Engineer: A loop glutamate on the target, a bacterial STAS domain-containing protein, sits among positive side chains from both chains of our antibody Fv.

The target is: MSHIERKDGVVTMKPGVDIVASQCVGLKKEFLEIINSGEKKISIDLSETEMIDSSGIGLLISIRNSLANNGGGEIELIHLSDDLRQLFKVMRLDNHFTIR

The starting design is: VH: EVQLQESGPSLVKPSQTLSLTCSVTGDSISSMSLSWIRKFPGNKLEYMGYIRSSGRTYYHPSLKSRISITRDTSKNQHYLQLSSVTTEDTATYYCANLSAEYWGEGTLVTVSA VL: DIVLTQSPATLSVTPGDSVSLSCRASQSVSRELHWYQQKSHESPRLLIKYVDERVSGIPSRFSGSGSGTDFTLSINSVETEDFGMYFCQQRKNKNRTFGGGTKLEIK

Predicted complex (target, then binder):
Amino acid sequence: MSHIERKDGVVTMKPGVDIVASQCVGLKKEFLEIINSGEKKISIDLSETEMIDSSGIGLLISIRNSLANNGGGEIELIHLSDDLRQLFKVMRLDNHFTIR
Amino acid sequence: EVQLQESGPSLVKPSQTLSLTCSVTGDSISSMSLSWIRKFPGNKLEYMGYIRSSGRTYYHPSLKSRISITRDTSKNQHYLQLSSVTTEDTATYYCANLSAEYWGEGTLVTVSA
Amino acid sequence: DIVLTQSPATLSVTPGDSVSLSCRASQSVSRELHWYQQKSHESPRLLIKYVDERVSGIPSRFSGSGSGTDFTLSINSVETEDFGMYFCQQRKNKNRTFGGGTKLEIK
Repeated sequence: MSHIERKDGVVTMKPGVDIVASQCVGLKKEFLEIINSGEKKISIDLSETEMIDSSGIGLLISIRNSLANNGGGEIELIHLSDDLRQLFKVMRLDNHFTIR
Repeated sequence: EVQLQESGPSLVKPSQTLSLTCSVTGDSISSMSLSWIRKFPGNKLEYMGYIRSSGRTYYHPSLKSRISITRDTSKNQHYLQLSSVTTEDTATYYCANLSAEYWGEGTLVTVSA
Repeated sequence: DIVLTQSPATLSVTPGDSVSLSCRASQSVSRELHWYQQKSHESPRLLIKYVDERVSGIPSRFSGSGSGTDFTLSINSVETEDFGMYFCQQRKNKNRTFGGGTKLEIK
């Protein structure tokens, strides 16, 4: 199950699963609930995420756009594995997210 | 609210298979990644391996010929099997989530003739 | 294989002292270095993740620092409940190796 922590004006959401097609409907619902509650700064903790497929990348971009449309800032991604860091670099997704 | 509890025999004979259960309450294991860690006499910790929420496993190379980590999502349980044990496998065995935020209480297993 | 060497093996202090515990890795682990406390008869407890991120509920007297191969856990003004074992762990590779530990004991 996902885990959500609110601290210092940032909502950190840890999916706790791979961000792949079968998970995207549930994850989208959780992120939209956060955005619709008025939160402006979202950090996604990928510490328990091994894989993100094309559906998952599409989800992350959709969430970023939804946050921006609701007056929020950039989406921050934290605790990526080396493989995920390489994936985002190769796909030039670091222009769409703050990766720490 | 998430709670982990190890169970199984406290005494196992050499050459037998050690079998332990980790029972999880407060969340579904289909959405959790879980680890087995052991502490030897003398306060040394060894990370044994994990099972991810997807069902994928990783085993420490020193154990990979003898270890199996499995689960039963209908019972909300994870299992450790360690075959061909010796007295050097005497340790306290813990289950924990992959991020180590939740730990079981641990169970001492003694391997003795 | 990544080896973590913790020093000192034992640290004897009086409550109120400030201390630093060292963890050195045989190769870079980047920021994948985590600290645990284990008191007698208890399970390990995660204190600090990713070098310097204090886990919720951990007192502010605990802090972490370092990068690459050299890491430090600091305890400012040790309290009596802080005595026990402290372990570092790398998560750079899947072996997720622990250090040998430092025992913090009362002088």

What surrounds that glutamate?

Analyst: All structures and outcomes here are computed predictions, with nothing measured. Numbering is sequential along each chain; H: marks the heavy chain, L: the light, and target residues have no prefix. The glutamate, Glu50, forms salt bridges with H:Arg52, H:Arg56 and L:Lys94. Elsewhere, CDR-H3 meets Glu48 and Lys14, CDR-H1 meets Met1, and the light chain reaches His79 and Asp82.

Engineer: The first candidate changes H:methionine 32 to arginine. This CDR-H1 methionine only grazes Met1.

Analyst: It ranks about the same, so the start remains the running best. Arginine brushes Val17, and H:Ile29 settles against Met1 and Gly16, while H:Ser31 loses its backbone hydrogen bond to Met1. The gains and losses may cancel.

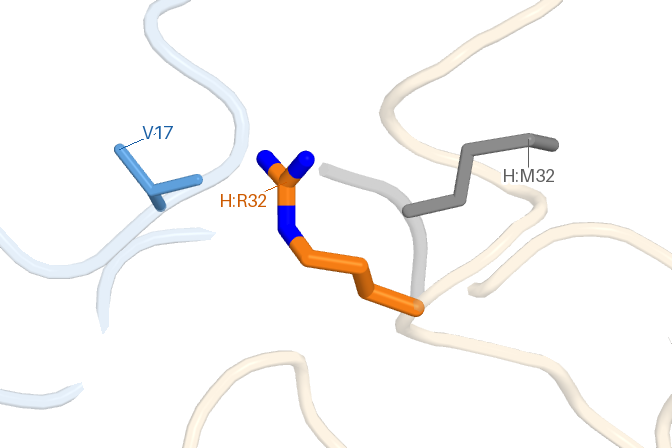
H:methionine 32 to arginine near Val17, with the old side chain gray, the new one orange and target residues blue. The close-ups each come from a single predicted structure, whose polar contacts are dashed; the text goes by what most predictions agree on, which may be fewer bonds.

Engineer: What about L:lysine 92 to aspartate in CDR-L3? The lysine forms a salt bridge with Asp82.

Analyst: Predicted affinity falls sharply, and the complex has no reliable placement. A carboxylate facing Asp82 would probably turn attraction into repulsion. The lysine stays.

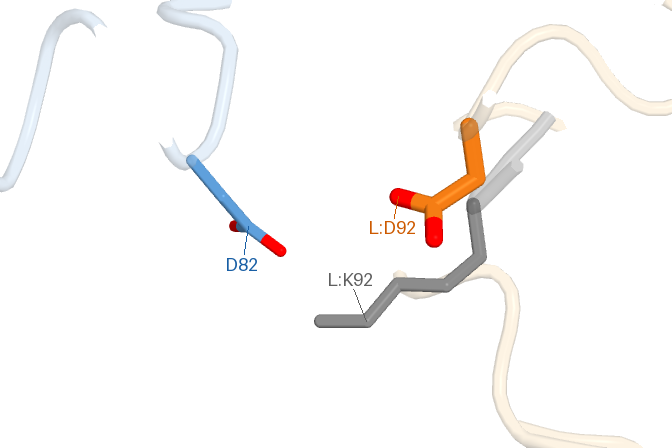
L:lysine 92 to aspartate, with Asp82.

Engineer: And H:isoleucine 29 to valine, at a CDR-H1 position with no stable target contact?

Analyst: That ranks better and becomes the running best. Valine makes no stable contact either, and the H:Ser31 backbone bond to Met1 disappears. The contacts don't explain the gain, though a smaller side chain may let the loop settle differently.

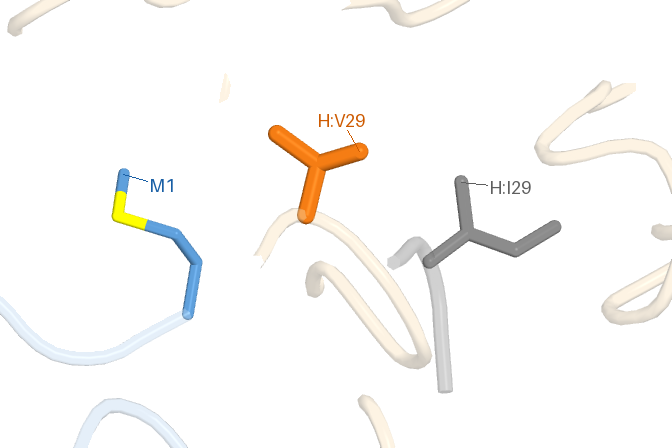
H:isoleucine 29 to valine, with Met1.

Engineer: L:Arg96 in CDR-L3 also lacks a lasting contact. What does L:arginine 96 to lysine do?

Analyst: It ranks far worse and is dropped. Lysine keeps the charge and likewise stays off the target, so the cause is unclear. Arginine might support the loop or the pairing of the chains.

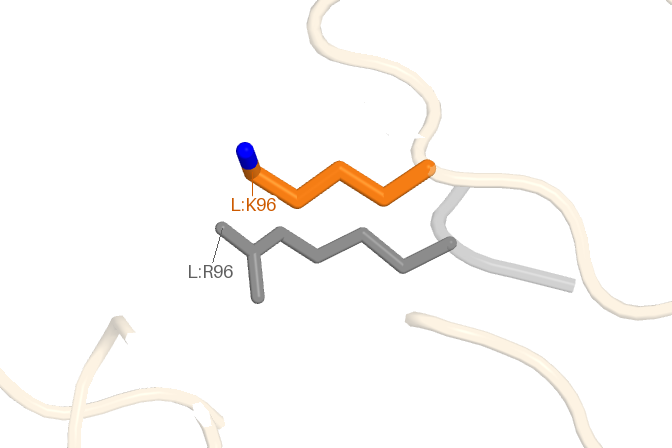
L:arginine 96 to lysine, with no target residue close enough to draw.

Engineer: In CDR-L2, L:Tyr50 rests against His79. How does L:tyrosine 50 to phenylalanine fare?

Analyst: The modelled interface deteriorates badly, so tyrosine stays. Only the hydroxyl is removed, which suggests it matters, but without a trustworthy pose its role is uncertain.

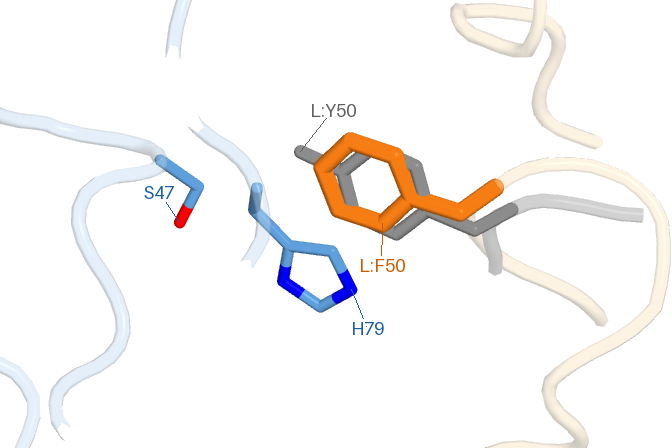
L:tyrosine 50 to phenylalanine, with Ser47 and His79.

Engineer: Now take H:methionine 32 to arginine with H:Val29 present. In this running best, the methionine packs against Met1.

Analyst: Here it ranks worse and is not kept. Arginine only skims Gln23. H:Ser28 gains a hydrogen bond to the Met1 backbone and H:Val29 meets Gly16, but H:Tyr102 also leaves Met1. The replacement probably costs more now because there is real packing to lose.

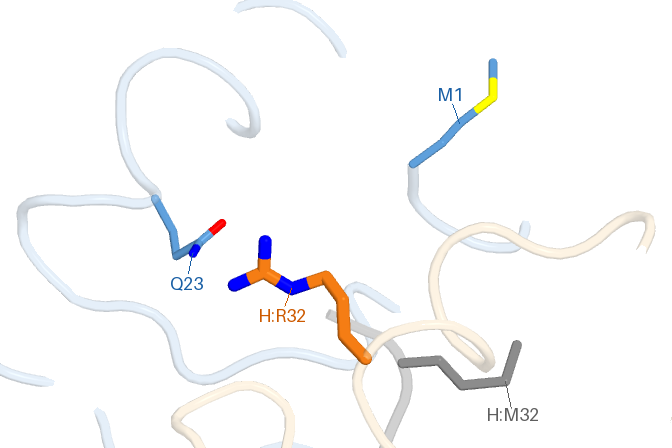
H:methionine 32 to arginine, with Met1 and Gln23.

Engineer: L:Glu53 in CDR-L2 hydrogen-bonds to His79. What happens with L:glutamate 53 to aspartate?

Analyst: It is expected to reduce affinity greatly, so glutamate stays. Aspartate pairs with Lys7 instead, and L:Lys49 with Glu5, while the bridge from L:Lys92 to Asp82 breaks. The shorter side chain may not reach His79, and the new salt bridges apparently don't compensate.

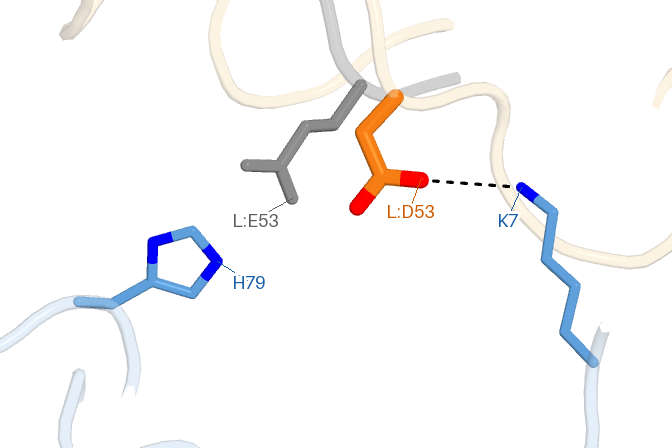
L:glutamate 53 to aspartate, with Lys7 and His79.

Engineer: And L:glutamate 53 to lysine, at that same partner of His79?

Analyst: This ranks far worse too, with no dependable pose, and is discarded. Lysine has length but cannot accept a hydrogen bond, which may be what His79 needs.

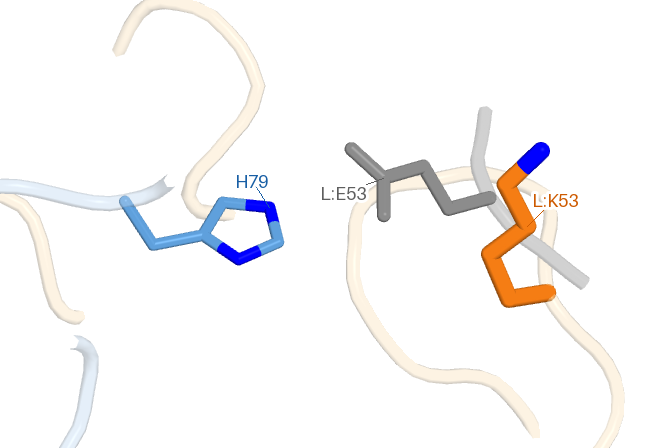
L:glutamate 53 to lysine, with His79.

Engineer: One candidate combines H:methionine 32 to arginine, H:arginine 52 to serine and L:valine 51 to alanine. The methionine packs against Met1, the CDR-H2 arginine lies against Glu50 in a salt bridge, and the CDR-L2 valine has no stable contact.

Analyst: Predicted affinity rises, and all three enter the running best. The pose shifts. H:Ser52 hydrogen-bonds to Asp18 and still packs against Glu50, H:Tyr50 hydrogen-bonds to Glu50, and H:Ser53 bonds to the Asp18 backbone. H:Arg32 lightly touches Met1, His3 and Gly16, L:Ala51 stays off the target, and H:Ser99 loses its bond to Lys14. A smaller residue at H:52 may let CDR-H2 approach Asp18, but no single replacement can take the credit.

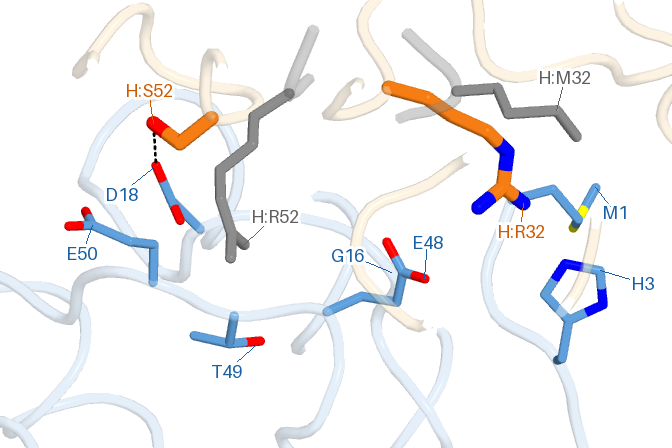
H:arginine 52 to serine and H:methionine 32 to arginine, with Met1, His3, Gly16, Asp18, Glu48, Thr49 and Glu50.

Engineer: What of L:arginine 91 to glycine? This CDR-L3 arginine has no persistent target contact.

Analyst: Predicted affinity is essentially unchanged, and the running best keeps arginine. Glycine makes no contact either. H:Leu98 gains a backbone bond to Glu48, while H:Arg56 loses packing on Glu50 and H:Ser99 on Glu48. The side chain seems to contribute little.

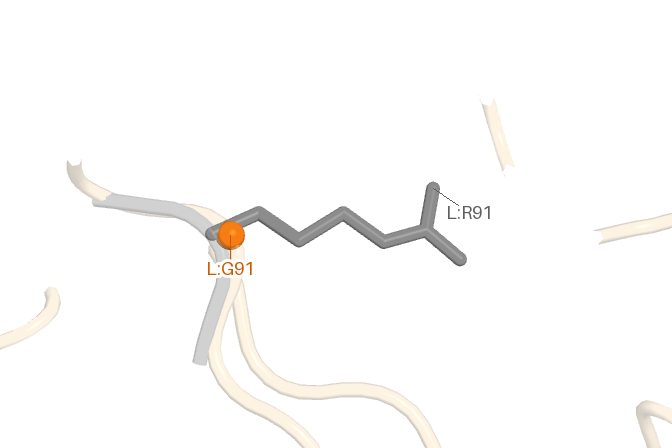
L:arginine 91 to glycine, with no target residue close enough to draw.

Engineer: H:Ser53 in CDR-H2 lies against Val17 and hydrogen-bonds to the Asp18 backbone. How does H:serine 53 to histidine compare?

Analyst: The modelled interface deteriorates severely, so serine stays. Histidine still touches Val17 but loses the backbone bond. H:Ser52 lets go of Asp18 and Glu50, and H:Ser54 loses its backbone bond to Asp18. The ring is probably too bulky for such a close approach.

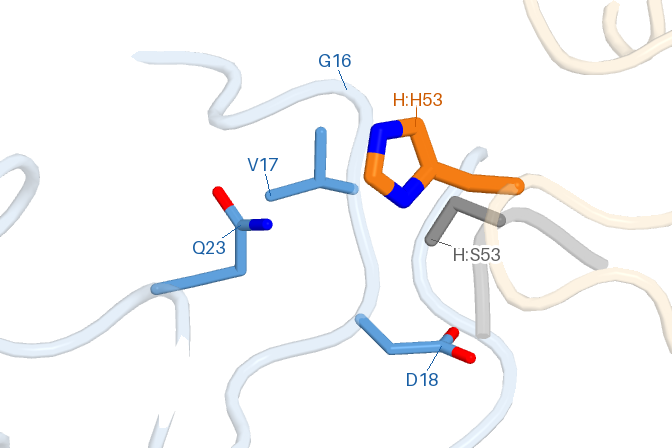
H:serine 53 to histidine, with Gly16, Val17, Asp18 and Gln23.

Engineer: In CDR-L1, L:Glu32 just brushes Leu80. What follows from L:glutamate 32 to aspartate?

Analyst: It is expected to enhance affinity and joins the running best. Aspartate has no stable target contact, so the contacts offer no clear reason. Perhaps it helps to draw a negative charge back from a largely acidic surface.

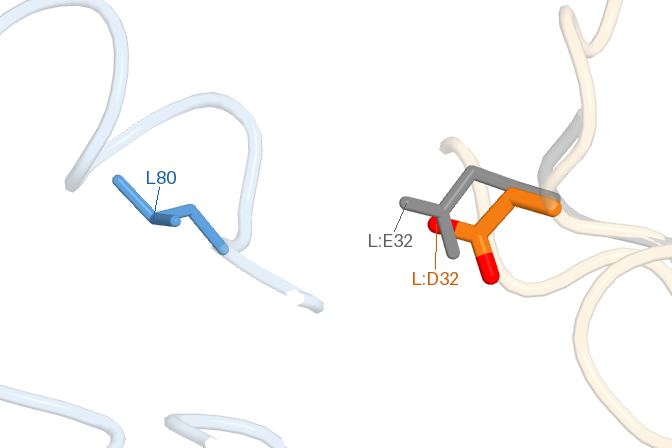
L:glutamate 32 to aspartate, with Leu80.

Engineer: Consider L:glutamate 53 to serine. The glutamate now both packs against His79 and hydrogen-bonds to it.

Analyst: Predicted affinity falls steeply, and glutamate is retained. Serine loses hold of the target and H:Arg56 stops packing on Glu50, although L:Lys49 does move away from the like-charged Lys14. Taken with aspartate and lysine, this suggests the position needs both reach and a hydrogen-bond acceptor.

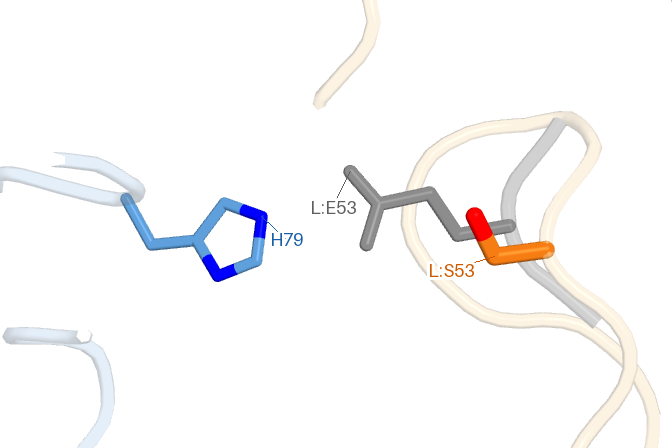
L:glutamate 53 to serine, with His79.

Engineer: H:Ser54 in CDR-H2 packs against Asp18 and bonds to it through both backbone and side chain. What about H:serine 54 to methionine?

Analyst: That ranks worse and is set aside. Methionine keeps the backbone bond and packing and adds contact with Val20, but the hydroxyl's bond is gone, as is H:Arg56 packing on Glu50. Extra nonpolar contact seems a poor trade beside a carboxylate.

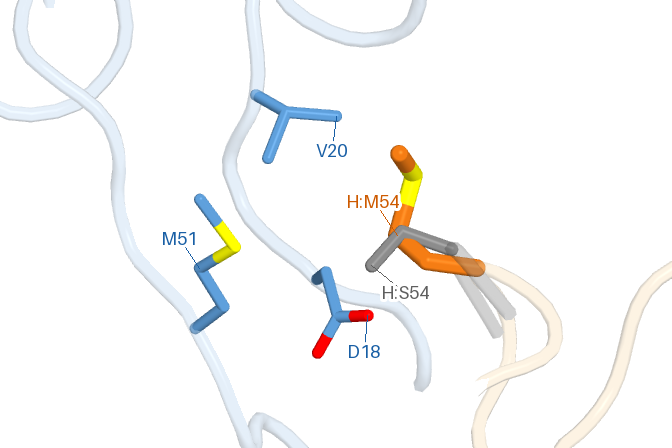
H:serine 54 to methionine, with Asp18, Val20 and Met51.

Engineer: And H:serine 52 to asparagine? The serine hydrogen-bonds to Asp18 and rests against Glu50.

Analyst: Predicted affinity falls, so serine stays. Asparagine bonds to both Asp18 and Glu50, H:Arg56 gains a salt bridge to Asp18, and H:Ser99 regains Lys14. However, H:Ser54 loses its backbone bond and packing on Asp18, and H:Arg56 its packing on Glu50. The larger amide probably disturbs the loop's close fit.

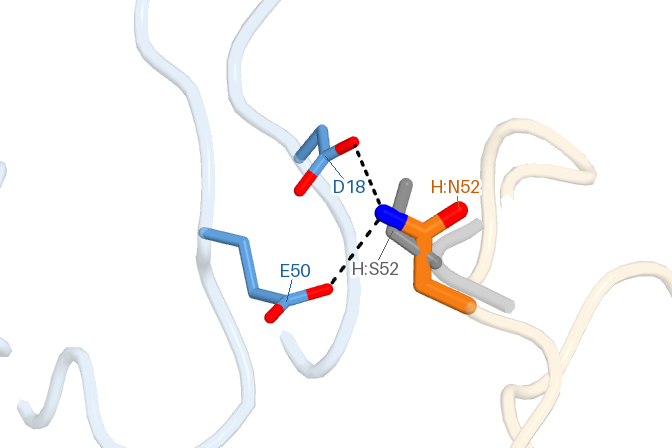
H:serine 52 to asparagine, with Asp18 and Glu50.

Engineer: Which design comes out best overall?

Analyst: The one carrying H:Val29, H:Arg32, H:Ser52, L:Asp32 and L:Ala51. It ranks far better than the start, and its interface is predicted with confidence.

Its sequence is: VH: EVQLQESGPSLVKPSQTLSLTCSVTGDSVSSRSLSWIRKFPGNKLEYMGYISSSGRTYYHPSLKSRISITRDTSKNQHYLQLSSVTTEDTATYYCANLSAEYWGEGTLVTVSA VL: DIVLTQSPATLSVTPGDSVSLSCRASQSVSRDLHWYQQKSHESPRLLIKYADERVSGIPSRFSGSGSGTDFTLSINSVETEDFGMYFCQQRKNKNRTFGGGTKLEIK

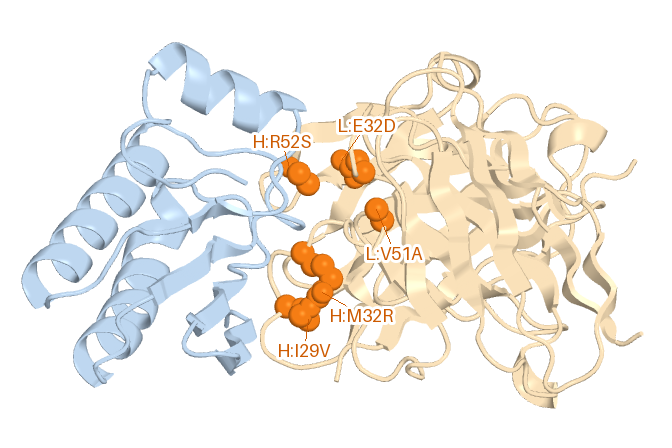
The whole final complex, with the target pale blue, the binder pale orange and side chains that differ from the start as orange spheres.

Engineer: So what does this target want from a binder?

Analyst: The predictions favor small hydroxyl side chains at H:52, H:53 and H:54, fitted closely around Val17 and Asp18. Around them, positive charges meet the acidic surface: H:Arg56 and L:Lys94 at Glu50, L:Lys94 also at Asp83, and L:Lys92 at Asp82. H:Tyr50 adds a hydrogen bond to Glu50. In CDR-H3, H:Asn97, H:Leu98 and H:Ser99 hold Glu48 while H:Glu101 pairs with Lys14, though no candidate varies these.

At His79, the predictions favor tyrosine at L:50 and a full-length glutamate at L:53. Away from direct contact, they prefer valine at H:29, aspartate at L:32 and arginine at L:96, for uncertain reasons. They argue against bulk in the CDR-H2 serines, a negative charge facing Asp82, and assuming that conservative replacements near His79 are harmless.